Substitutions in a minibinder against a FecR domain protein

The target is a bacterial FecR protein domain-containing protein.

Target sequence: MRLALWLAAAVLTATAGVSWAAETSPIAQIKKVTGQAAVLRSGDRRPARVGDMLFVKDVIETGPDGGIGIIFIDNTVFSAGPSSQIALDEFQFDSNDFRGAMLADMRQGTLAVVSGDIARSTPGAMKLRTPTAILGVRGTTFAVQVYGDH

Starting binder sequence: DDDIYVIITIKLEGADKILKIIIRKDGKLVEFKKLDVNNESVEETKDGDDIKKIKISDDDSDIEIYLLKN

Predicted starting complex, target first:
Amino acid sequence: MRLALWLAAAVLTATAGVSWAAETSPIAQIKKVTGQAAVLRSGDRRPARVGDMLFVKDVIETGPDGGIGIIFIDNTVFSAGPSSQIALDEFQFDSNDFRGAMLADMRQGTLAVVSGDIARSTPGAMKLRTPTAILGVRGTTFAVQVYGDH
Amino acid sequence: DDDIYVIITIKLEGADKILKIIIRKDGKLVEFKKLDVNNESVEETKDGDDIKKIKISDDDSDIEIYLLKN
């Protein structure tokens, strides 16, 4: 009993040293869906639904009439408009001291962002990558529109 | 011609003012409009003739925009 608990704790300690960004831990929840919206996860594309949990490496996609609203566990809000593609590449957050990092990659469409605890706590810890710029954000509300033909 | 560009619209916390920035695919700044911004600081960092970074800040917020060259 105690020997098994000690061995399990030692094993968990070793695996915890691999990564603190566990892929089974949700980082956000979908709060609103309009029109066509989908989540791409590990190559599998599924319709987005209100209440769905999101994870690191998920990609959010909206159709020409689509929209999706997302709240992250640090209280960051994403509002994606039509024809958007946004990858949730990195997210780490500790609710005790508000330390963390967030990286989203926006290839097209429109996105409105309300900063959460990560961005307000550490300048530049919340980043948005676009085709022409990387934004490092603290304590702002902003919108990004990506234009171009393809 | 470069047909890909990004429009960034920023509403600073504690202000009802908007800043609009348009950045082309080649990283050149096309438009930088201060629309009734209560600016504490707007700083540009250059690499030669090209703008490399724009920093916009007030008392409670900032945003740094790093222009990507392709």
């Amino acid at each position: 009993m105690r020997l098994a608990l000690w061995l399990a704790a030692a094993v968990l300690t070793a695996t915890a040293g691999v990564s603190w960004a566990a892929e089974t831990s949700p980082i956000a929840q979908i709060k609103k869906v309009t029109g066509q919206a989908a989540v791409l996860r590990s190559g599998d594309r599924r319709p987005a639904r209100v209440g769905d949990m999101l994870f690191v490496k998920d990609v959010i996609e909206t159709g020409p009439d689509g929209g999706i609203g997302i709240i992250f566990i640090d209280n960051t809000v994403f509002s994606a408009g039509p024809s958007s593609q946004i990858a949730l590449d990195e997210f780490q957050f500790d609710s005790n001291d508000f330390r963390g990092a967030m990286l989203a990659d926006m290839r097209q469409g429109t996105l409105a962002v309300v900063s959460g605890d990560i961005a307000r706590s550490t300048p530049g810890a919340m980043k948005l990558r676009t085709p022409t710029a990387i934004l490092g954000v603290r304590g702002t509300t902003f919108a990004v529109q990506v234009y171009g033909d393809h | 011609d470069d047909d890909i560009y990004v429009i960034i619209t920023i509403k600073l916390e504690g202000a009802d003012k908007i800043l609009k920035i348009i950045i082309r695919k080649d990283g050149k700044l096309v438009e930088f409009k201060k629309l009734d911004v209560n600016n504490e600081s707007v700083e540009e960092t250059k690499d030669g003739d090209d703008i490399k970074k724009i920093k916009i800040s007030d008392d409670d917020s900032d945003i740094e925009i790093y222009l990507l060259k392709n």

All structures and binding effects here are model predictions, and experiments might show something different.

Design 1 makes Y5K, E13P and D60N in the starting binder, the initial baseline. Y5, in the first strand, pairs its backbone with target Y147 and packs against it. In the loops, E13 rests on target G139 and D60 makes a backbone hydrogen bond to target R138. Predicted binding is improved, and this becomes the baseline. K5 keeps the pairing, adds a hydrogen bond to the Y147 backbone, packs on target P131 and T132, and forms a salt bridge with target D149. P13 and N60 only graze the target. Lysine's reach and charge are a plausible source of the gain, though it is not tested alone.

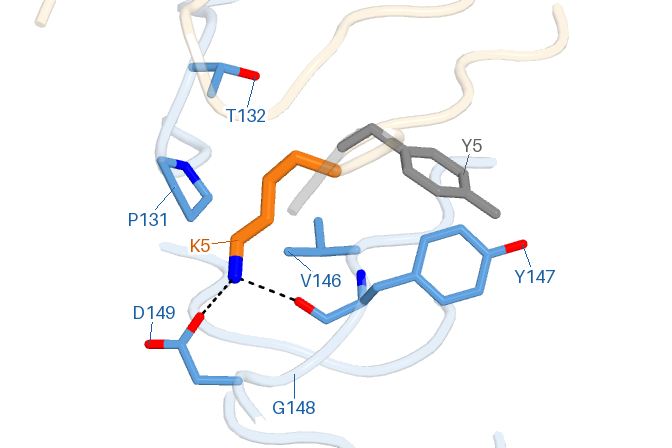
Y5K near target P131, T132, Y147 and D149, with the old side chain gray, the new one orange and target residues blue. Here and below, any dashes link polar atoms that lie close in one sampled model; only those that persist from model to model count as bonds in the text.

Design 2 puts S61G, D62S and Y66E into the binder's sixth strand. S61 packs on target G139, D62 has backbone pairing, packing and a salt bridge with target R138, and Y66 pairs with target I134. The design is predicted to bind more tightly, and all three substitutions are kept. S62 and E66 retain the backbone bonds, while G61 makes little contact. The salt bridge is gone, so it appears dispensable, but the contacts do not explain the gain.

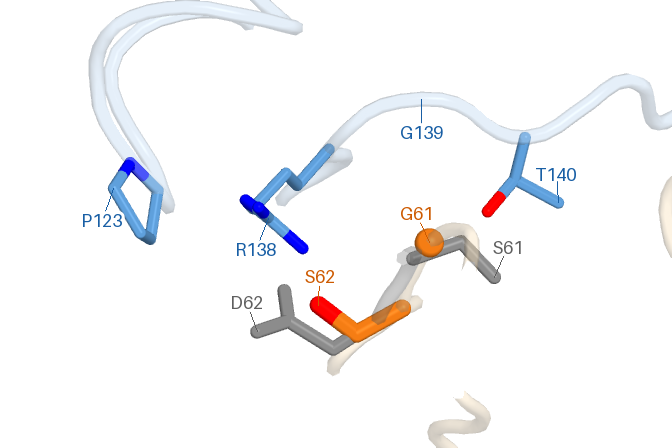
D62S and S61G beside target R138, G139 and T140.

Design 3 combines K11Q, K25R and G27E. K11 pairs with target T141, and loop residues K25 and G27 just brush target T132. Predicted binding is reduced, so the baseline stays. Q11 keeps the pairing, R25 remains marginal and E27 has no lasting contact. Binder K5 loses its packing on target P131 and T132 and its extra bond to Y147, which may outweigh new packing by binder I4, V6 and I23.

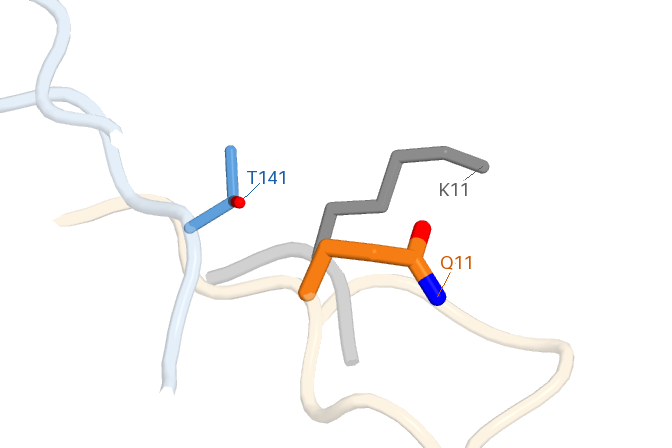
K11Q next to target T141.

Design 4 carries V6M, K11T and L67F. V6 lies loosely against target T130, T132 and V144 to V146, K11 pairs with target T141, and L67 skims target T132 and A133. It is predicted to bind more weakly and is set aside. M6 and F67 both pack more closely, but T11 loses the pairing, and binder K5 loses its salt bridge and extra hydrogen bond. Added hydrophobic contact apparently does not repay those polar losses.

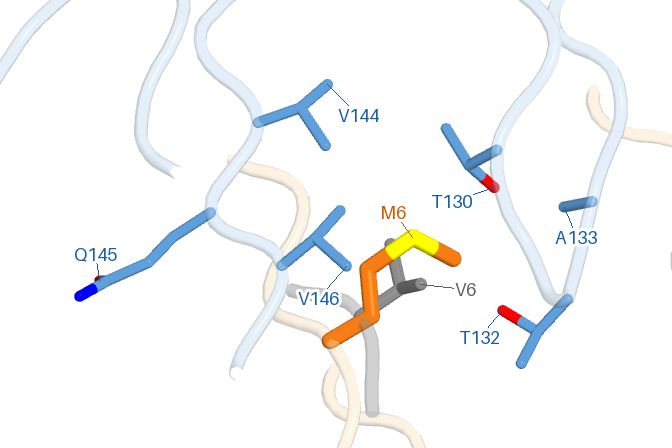
V6M among target T130, T132, V144 and V146.

Design 5 introduces K5V, I23L and E66Q. K5 touches target P131, T132, Y147 and D149, I23 sits lightly by target T132 and A133, and E66 pairs with target I134. Predicted binding is reduced, and the baseline holds. L23 and Q66 behave much like their predecessors. V5 keeps the backbone pairing and T132 packing, but a short, uncharged side chain cannot replace lysine's polar bonds. That is the likely cost, even though binder K25 now bridges to D149.

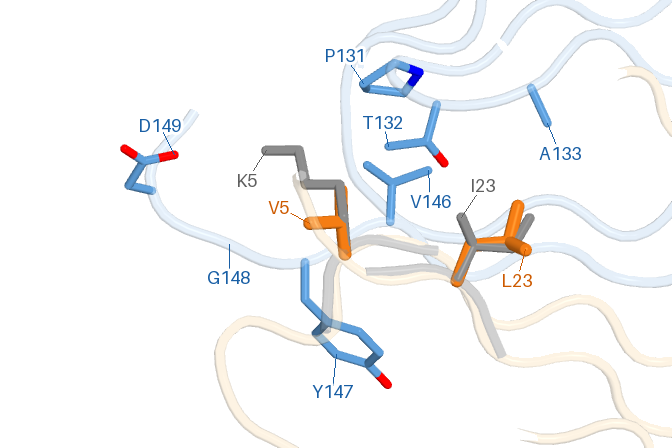
K5V and I23L near target P131, T132, Y147 and D149.

Design 6 makes L29V, L35E, D58F and G61S. The first three positions have no steady target contact, and G61 is only loosely near target R138 to T140. With these four, predicted binding is improved, and they enter the baseline. F58 packs on target T140, and the restored S61 packs on target G139 and hydrogen bonds to its backbone. V29 and E35 stay off the interface. A firmer hold on this target loop may explain the gain.

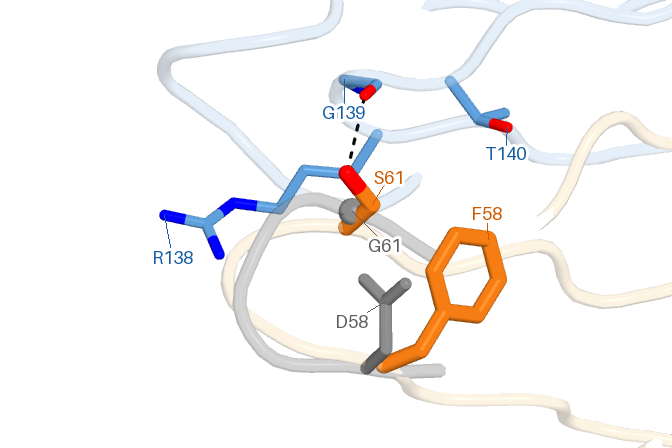
G61S and D58F beside target R138, G139 and T140.

Design 7 tries V6L, I8W, N60F and L68P. V6 grazes the target around T130 and V146, I8 packs on target L135, and N60 is just within reach of target R138. L68 has a backbone bond to target T132 and packs along T132 to I134. Predicted binding is greatly reduced, and the design is dropped. No reliable pose emerges. Tryptophan may crowd the space by L135, and proline lacks a backbone hydrogen to donate, but neither effect is isolated.

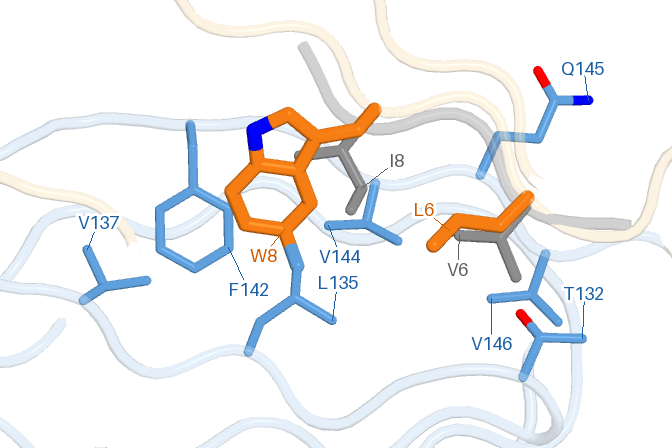
V6L and I8W with target T132, L135, V144 and V146.

Design 8 pairs T9I with E40V. T9 bonds to target A143 through its backbone, and loop residue E40 has no stable contact. The result is tighter predicted binding and a new baseline. I9 keeps the pairing and V40 stays off the target. Meanwhile binder I8, K11 and I63 gain packing on target V144, T141 and F142, respectively. Isoleucine suits a beta strand and may help seat its neighbors, although V40 could also contribute.

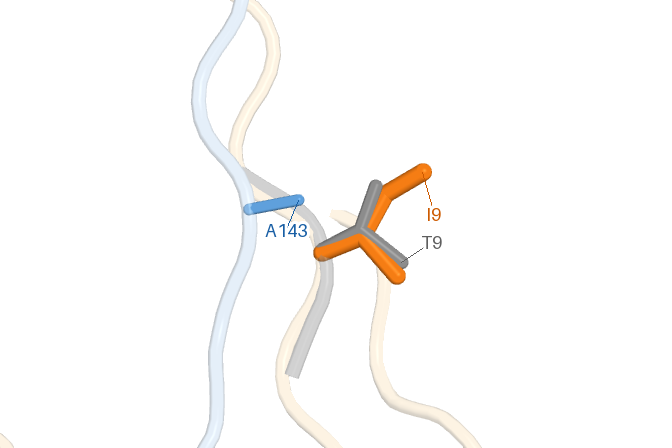
T9I opposite target A143.

Design 9 changes two loop residues, with L12E and K25P. L12 makes no steady contact, and K25 only brushes target T132. Predicted binding is reduced, and neither is kept. The new residues are just as peripheral, yet binder K11 stops packing on target T141 and binder S61 loses its bond to target G139. The effect is probably indirect, perhaps through loop shape.

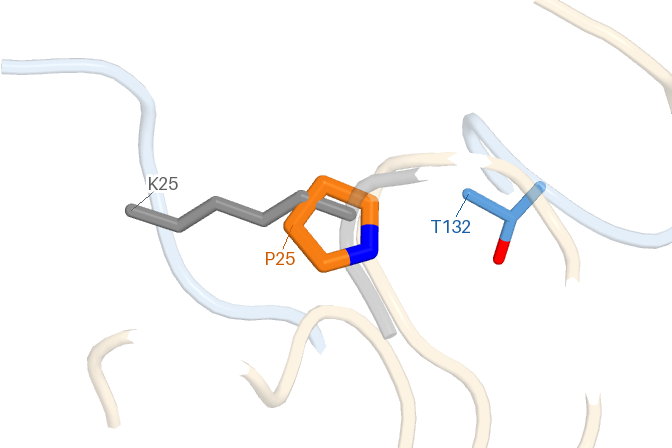
K25P near target T132.

Design 10 combines I8V, K25I and E64K. I8 packs on target L135 and V144, K25 lies at the fringe by target T132, and E64 pairs with target G136. The design is predicted to bind far more weakly and is discarded. It has no dependable pose to inspect. Valine could underfill the hydrophobic site, or the charge reversal at 64 could be responsible.

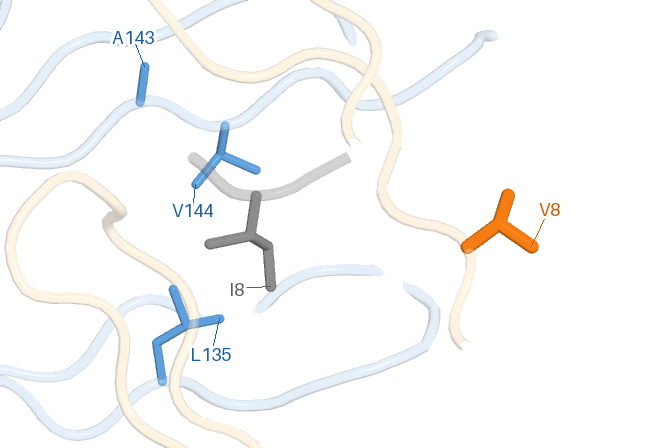
I8V with target L135, A143 and V144, the variant laid onto the earlier design's pose.

Design 11 makes V6Y and I7L. V6 has only light contacts, including target T130, T132 and V146, while I7 pairs with target Q145 and packs on target Y147. Predicted binding is sharply reduced, leaving the baseline in place. Y6 hydrogen bonds to T130 and T132 and packs on target T130, A133 and V146. However, L7 loses the Y147 packing, and binder K5 loses its salt bridge, extra hydrogen bond and target P131 contact. The large ring may make its own contacts at its neighbors' expense.

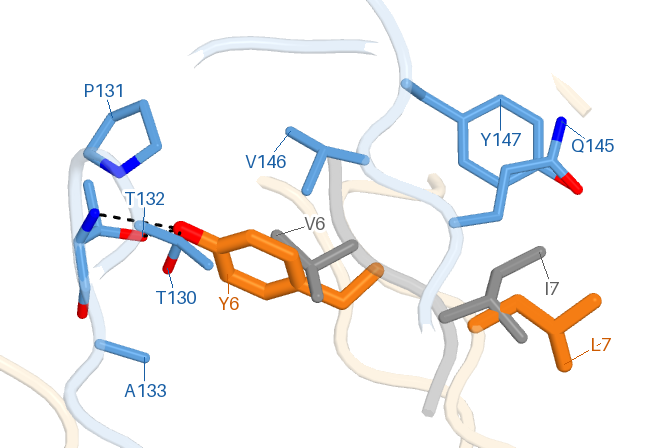
V6Y and I7L among target T130, T132, V146 and Y147.

Design 12 carries I9F and I10Q. I9 pairs with target A143, and I10 is in faint contact with target T141 and F142. This one is predicted to bind more weakly and is not adopted. F9 keeps the pairing and packs on A143, and Q10 hydrogen bonds to target T140 and the T141 backbone. Binder I8 and K11 lose their packing on target V144 and T141, suggesting that the strand sits less well without its two isoleucines.

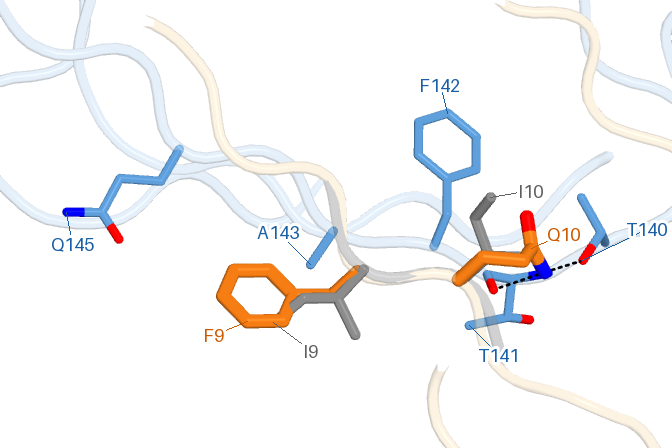
I9F and I10Q along target T140 to A143.

Design 13 introduces F32I and N60D. F32, in the third strand, has no steady contact, and N60 in this baseline makes a backbone bond to target R138. Predicted binding is improved, and both substitutions carry forward. D60 keeps that bond, I32 stays off the target, and binder F58 loosens from target T140. A negative charge near R138 could help, but no salt bridge appears, and the contacts leave the gain unexplained.

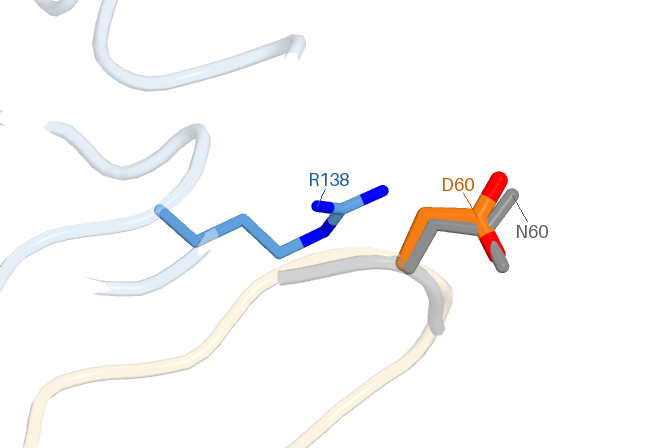
N60D beside target R138.

Design 14 tries E64K with L67A. E64 pairs with target G136, and L67 lightly touches target T132 and A133. Predicted binding is greatly reduced, so the baseline is retained. Neither new residue holds a target contact. Since lysine has the same backbone groups as glutamate, the lost pairing suggests that the side-chain changes disturb how the strand docks.

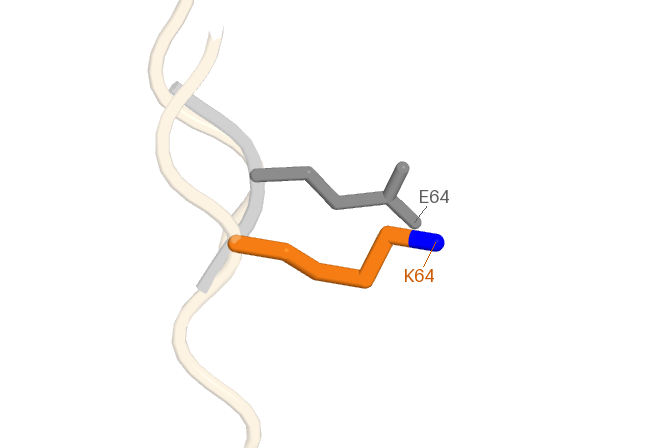
E64K, with the old binder laid onto the new pose and no target residue close enough to draw.

Design 15 combines E64K with F58L. E64 again starts paired with target G136, and F58 only skims target T140. Much weaker binding is predicted, and the design is set aside. The model finds no trustworthy pose. E64K is common to three large losses with different partners, which makes it the likely cause, though it never appears alone.

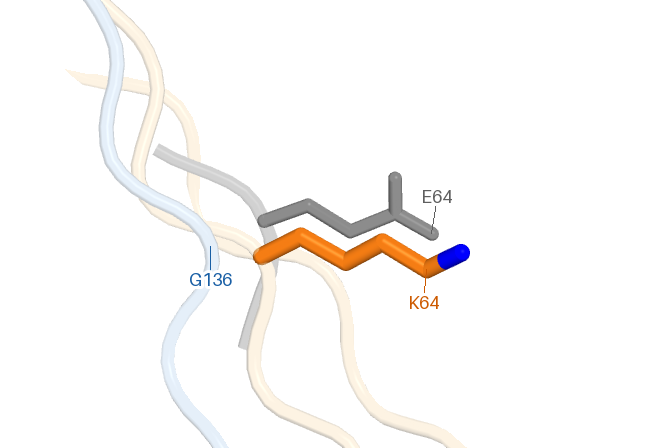
E64K near target G136.

Design 16 makes I9E, R24H, E66I and L68E. I9 and E66 pair with target A143 and I134, R24 grazes target T132, and L68 bonds to T132 and packs along T132 to I134. Predicted binding is reduced, and none is kept. All these contacts persist, so they do not explain the loss. Glutamate may simply suit the strand at 9, or the largely nonpolar surface at 68, less well.

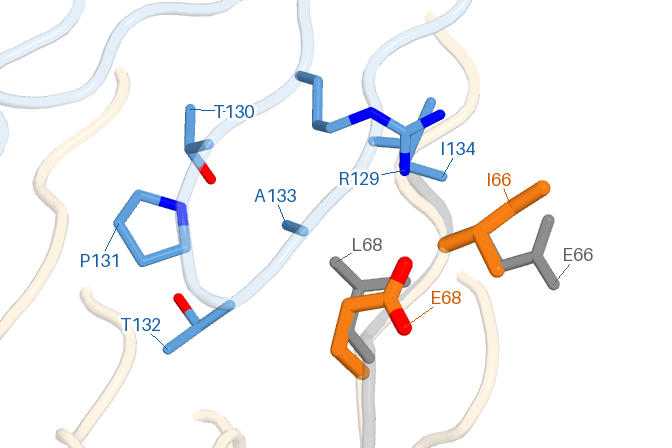
L68E and E66I along target R129 to I134.

Design 17 carries S61I and E64I. S61 hydrogen bonds to the backbone of target G139, and E64 pairs with target G136. It is predicted to bind far more weakly, and the baseline stands. I61 packs on target T140 but has no hydroxyl for the G139 bond, and binder I63 loses its packing on target F142. I64 keeps its pairing. Bulk at 61 may fit the loop poorly, or glutamate at 64 may matter beyond its backbone.

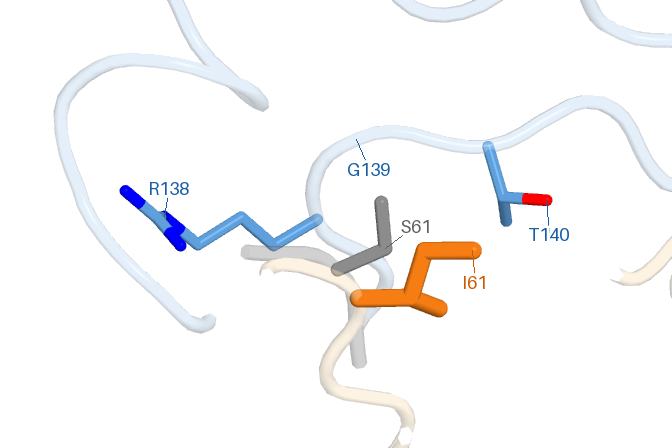
S61I beside target R138, G139 and T140.

Design 18 makes I8T and K11R. I8 packs on target L135 and V144, and K11 both pairs with and packs on target T141. Predicted binding is sharply reduced, and the substitutions are dropped. The binder shifts, neither new residue keeps a steady contact, and binder I4 and K5 lose packing as well. A small polar threonine is probably a poor match for L135 and V144, though R11 may share the responsibility.

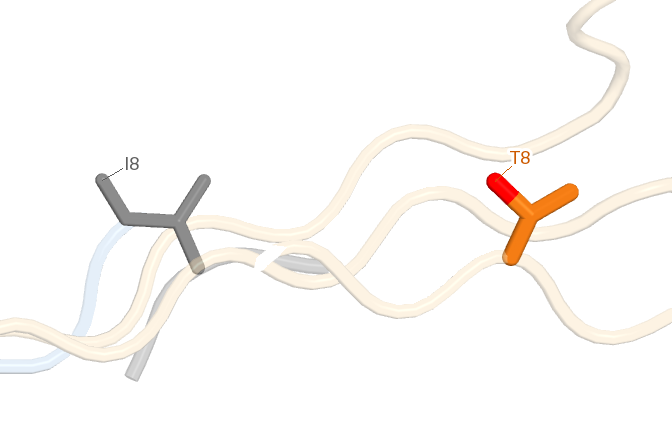
I8T, with the old binder laid onto the new pose and no target residue close enough to draw.

Design 13 is the best overall, with a confidently modelled interface and predicted binding far better than at the start. It retains Y5K, T9I, E13P, L29V, F32I, L35E, E40V, D58F, D62S and Y66E, while positions 60 and 61 are back to their original residues.

Final binder sequence: DDDIKVIIIIKLPGADKILKIIIRKDGKVVEIKKEDVNNVSVEETKDGDDIKKIKISFDDSSIEIELLKN

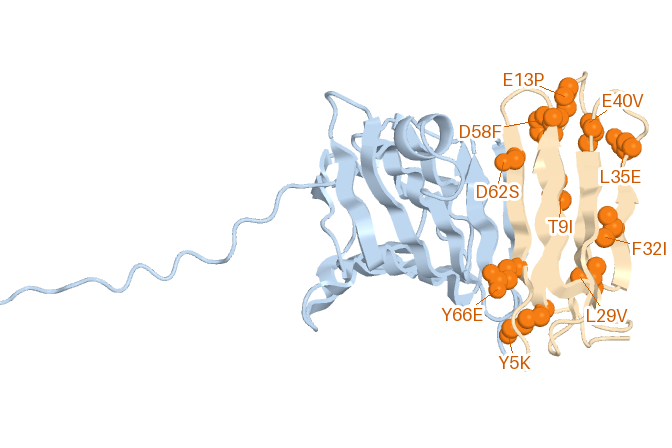
The final complex, with the target pale blue, the binder pale orange and side chains that differ from the start as orange spheres.

The predictions favor a binder that pairs backbones with two target strands. Binder positions 5, 7, 9 and 11 run along target Y147, Q145, A143 and T141, and positions 62, 64, 66 and 68 along target R138, G136, I134 and T132. Among side chains, they favor lysine at 5 to reach target D149, isoleucine at 7 against target Y147, and isoleucine at 8 against target L135 and V144. Binder I63 supplies hydrophobic packing on target V137 and F142, and L68 covers target T132 to I134. The preferred binder also has a strand-forming isoleucine at 9, lysine at 11, a small serine at 61 for the target G139 backbone, and glutamate at 64. A salt bridge from 62 to target R138 seems unnecessary.

The predictions argue against enlarging V6, replacing I8 or K11, and above all putting lysine at 64, although each of these changes comes with other substitutions. New contacts tend not to improve predicted binding when they cost the strand pairing or the polar bonds of binder K5 and S61.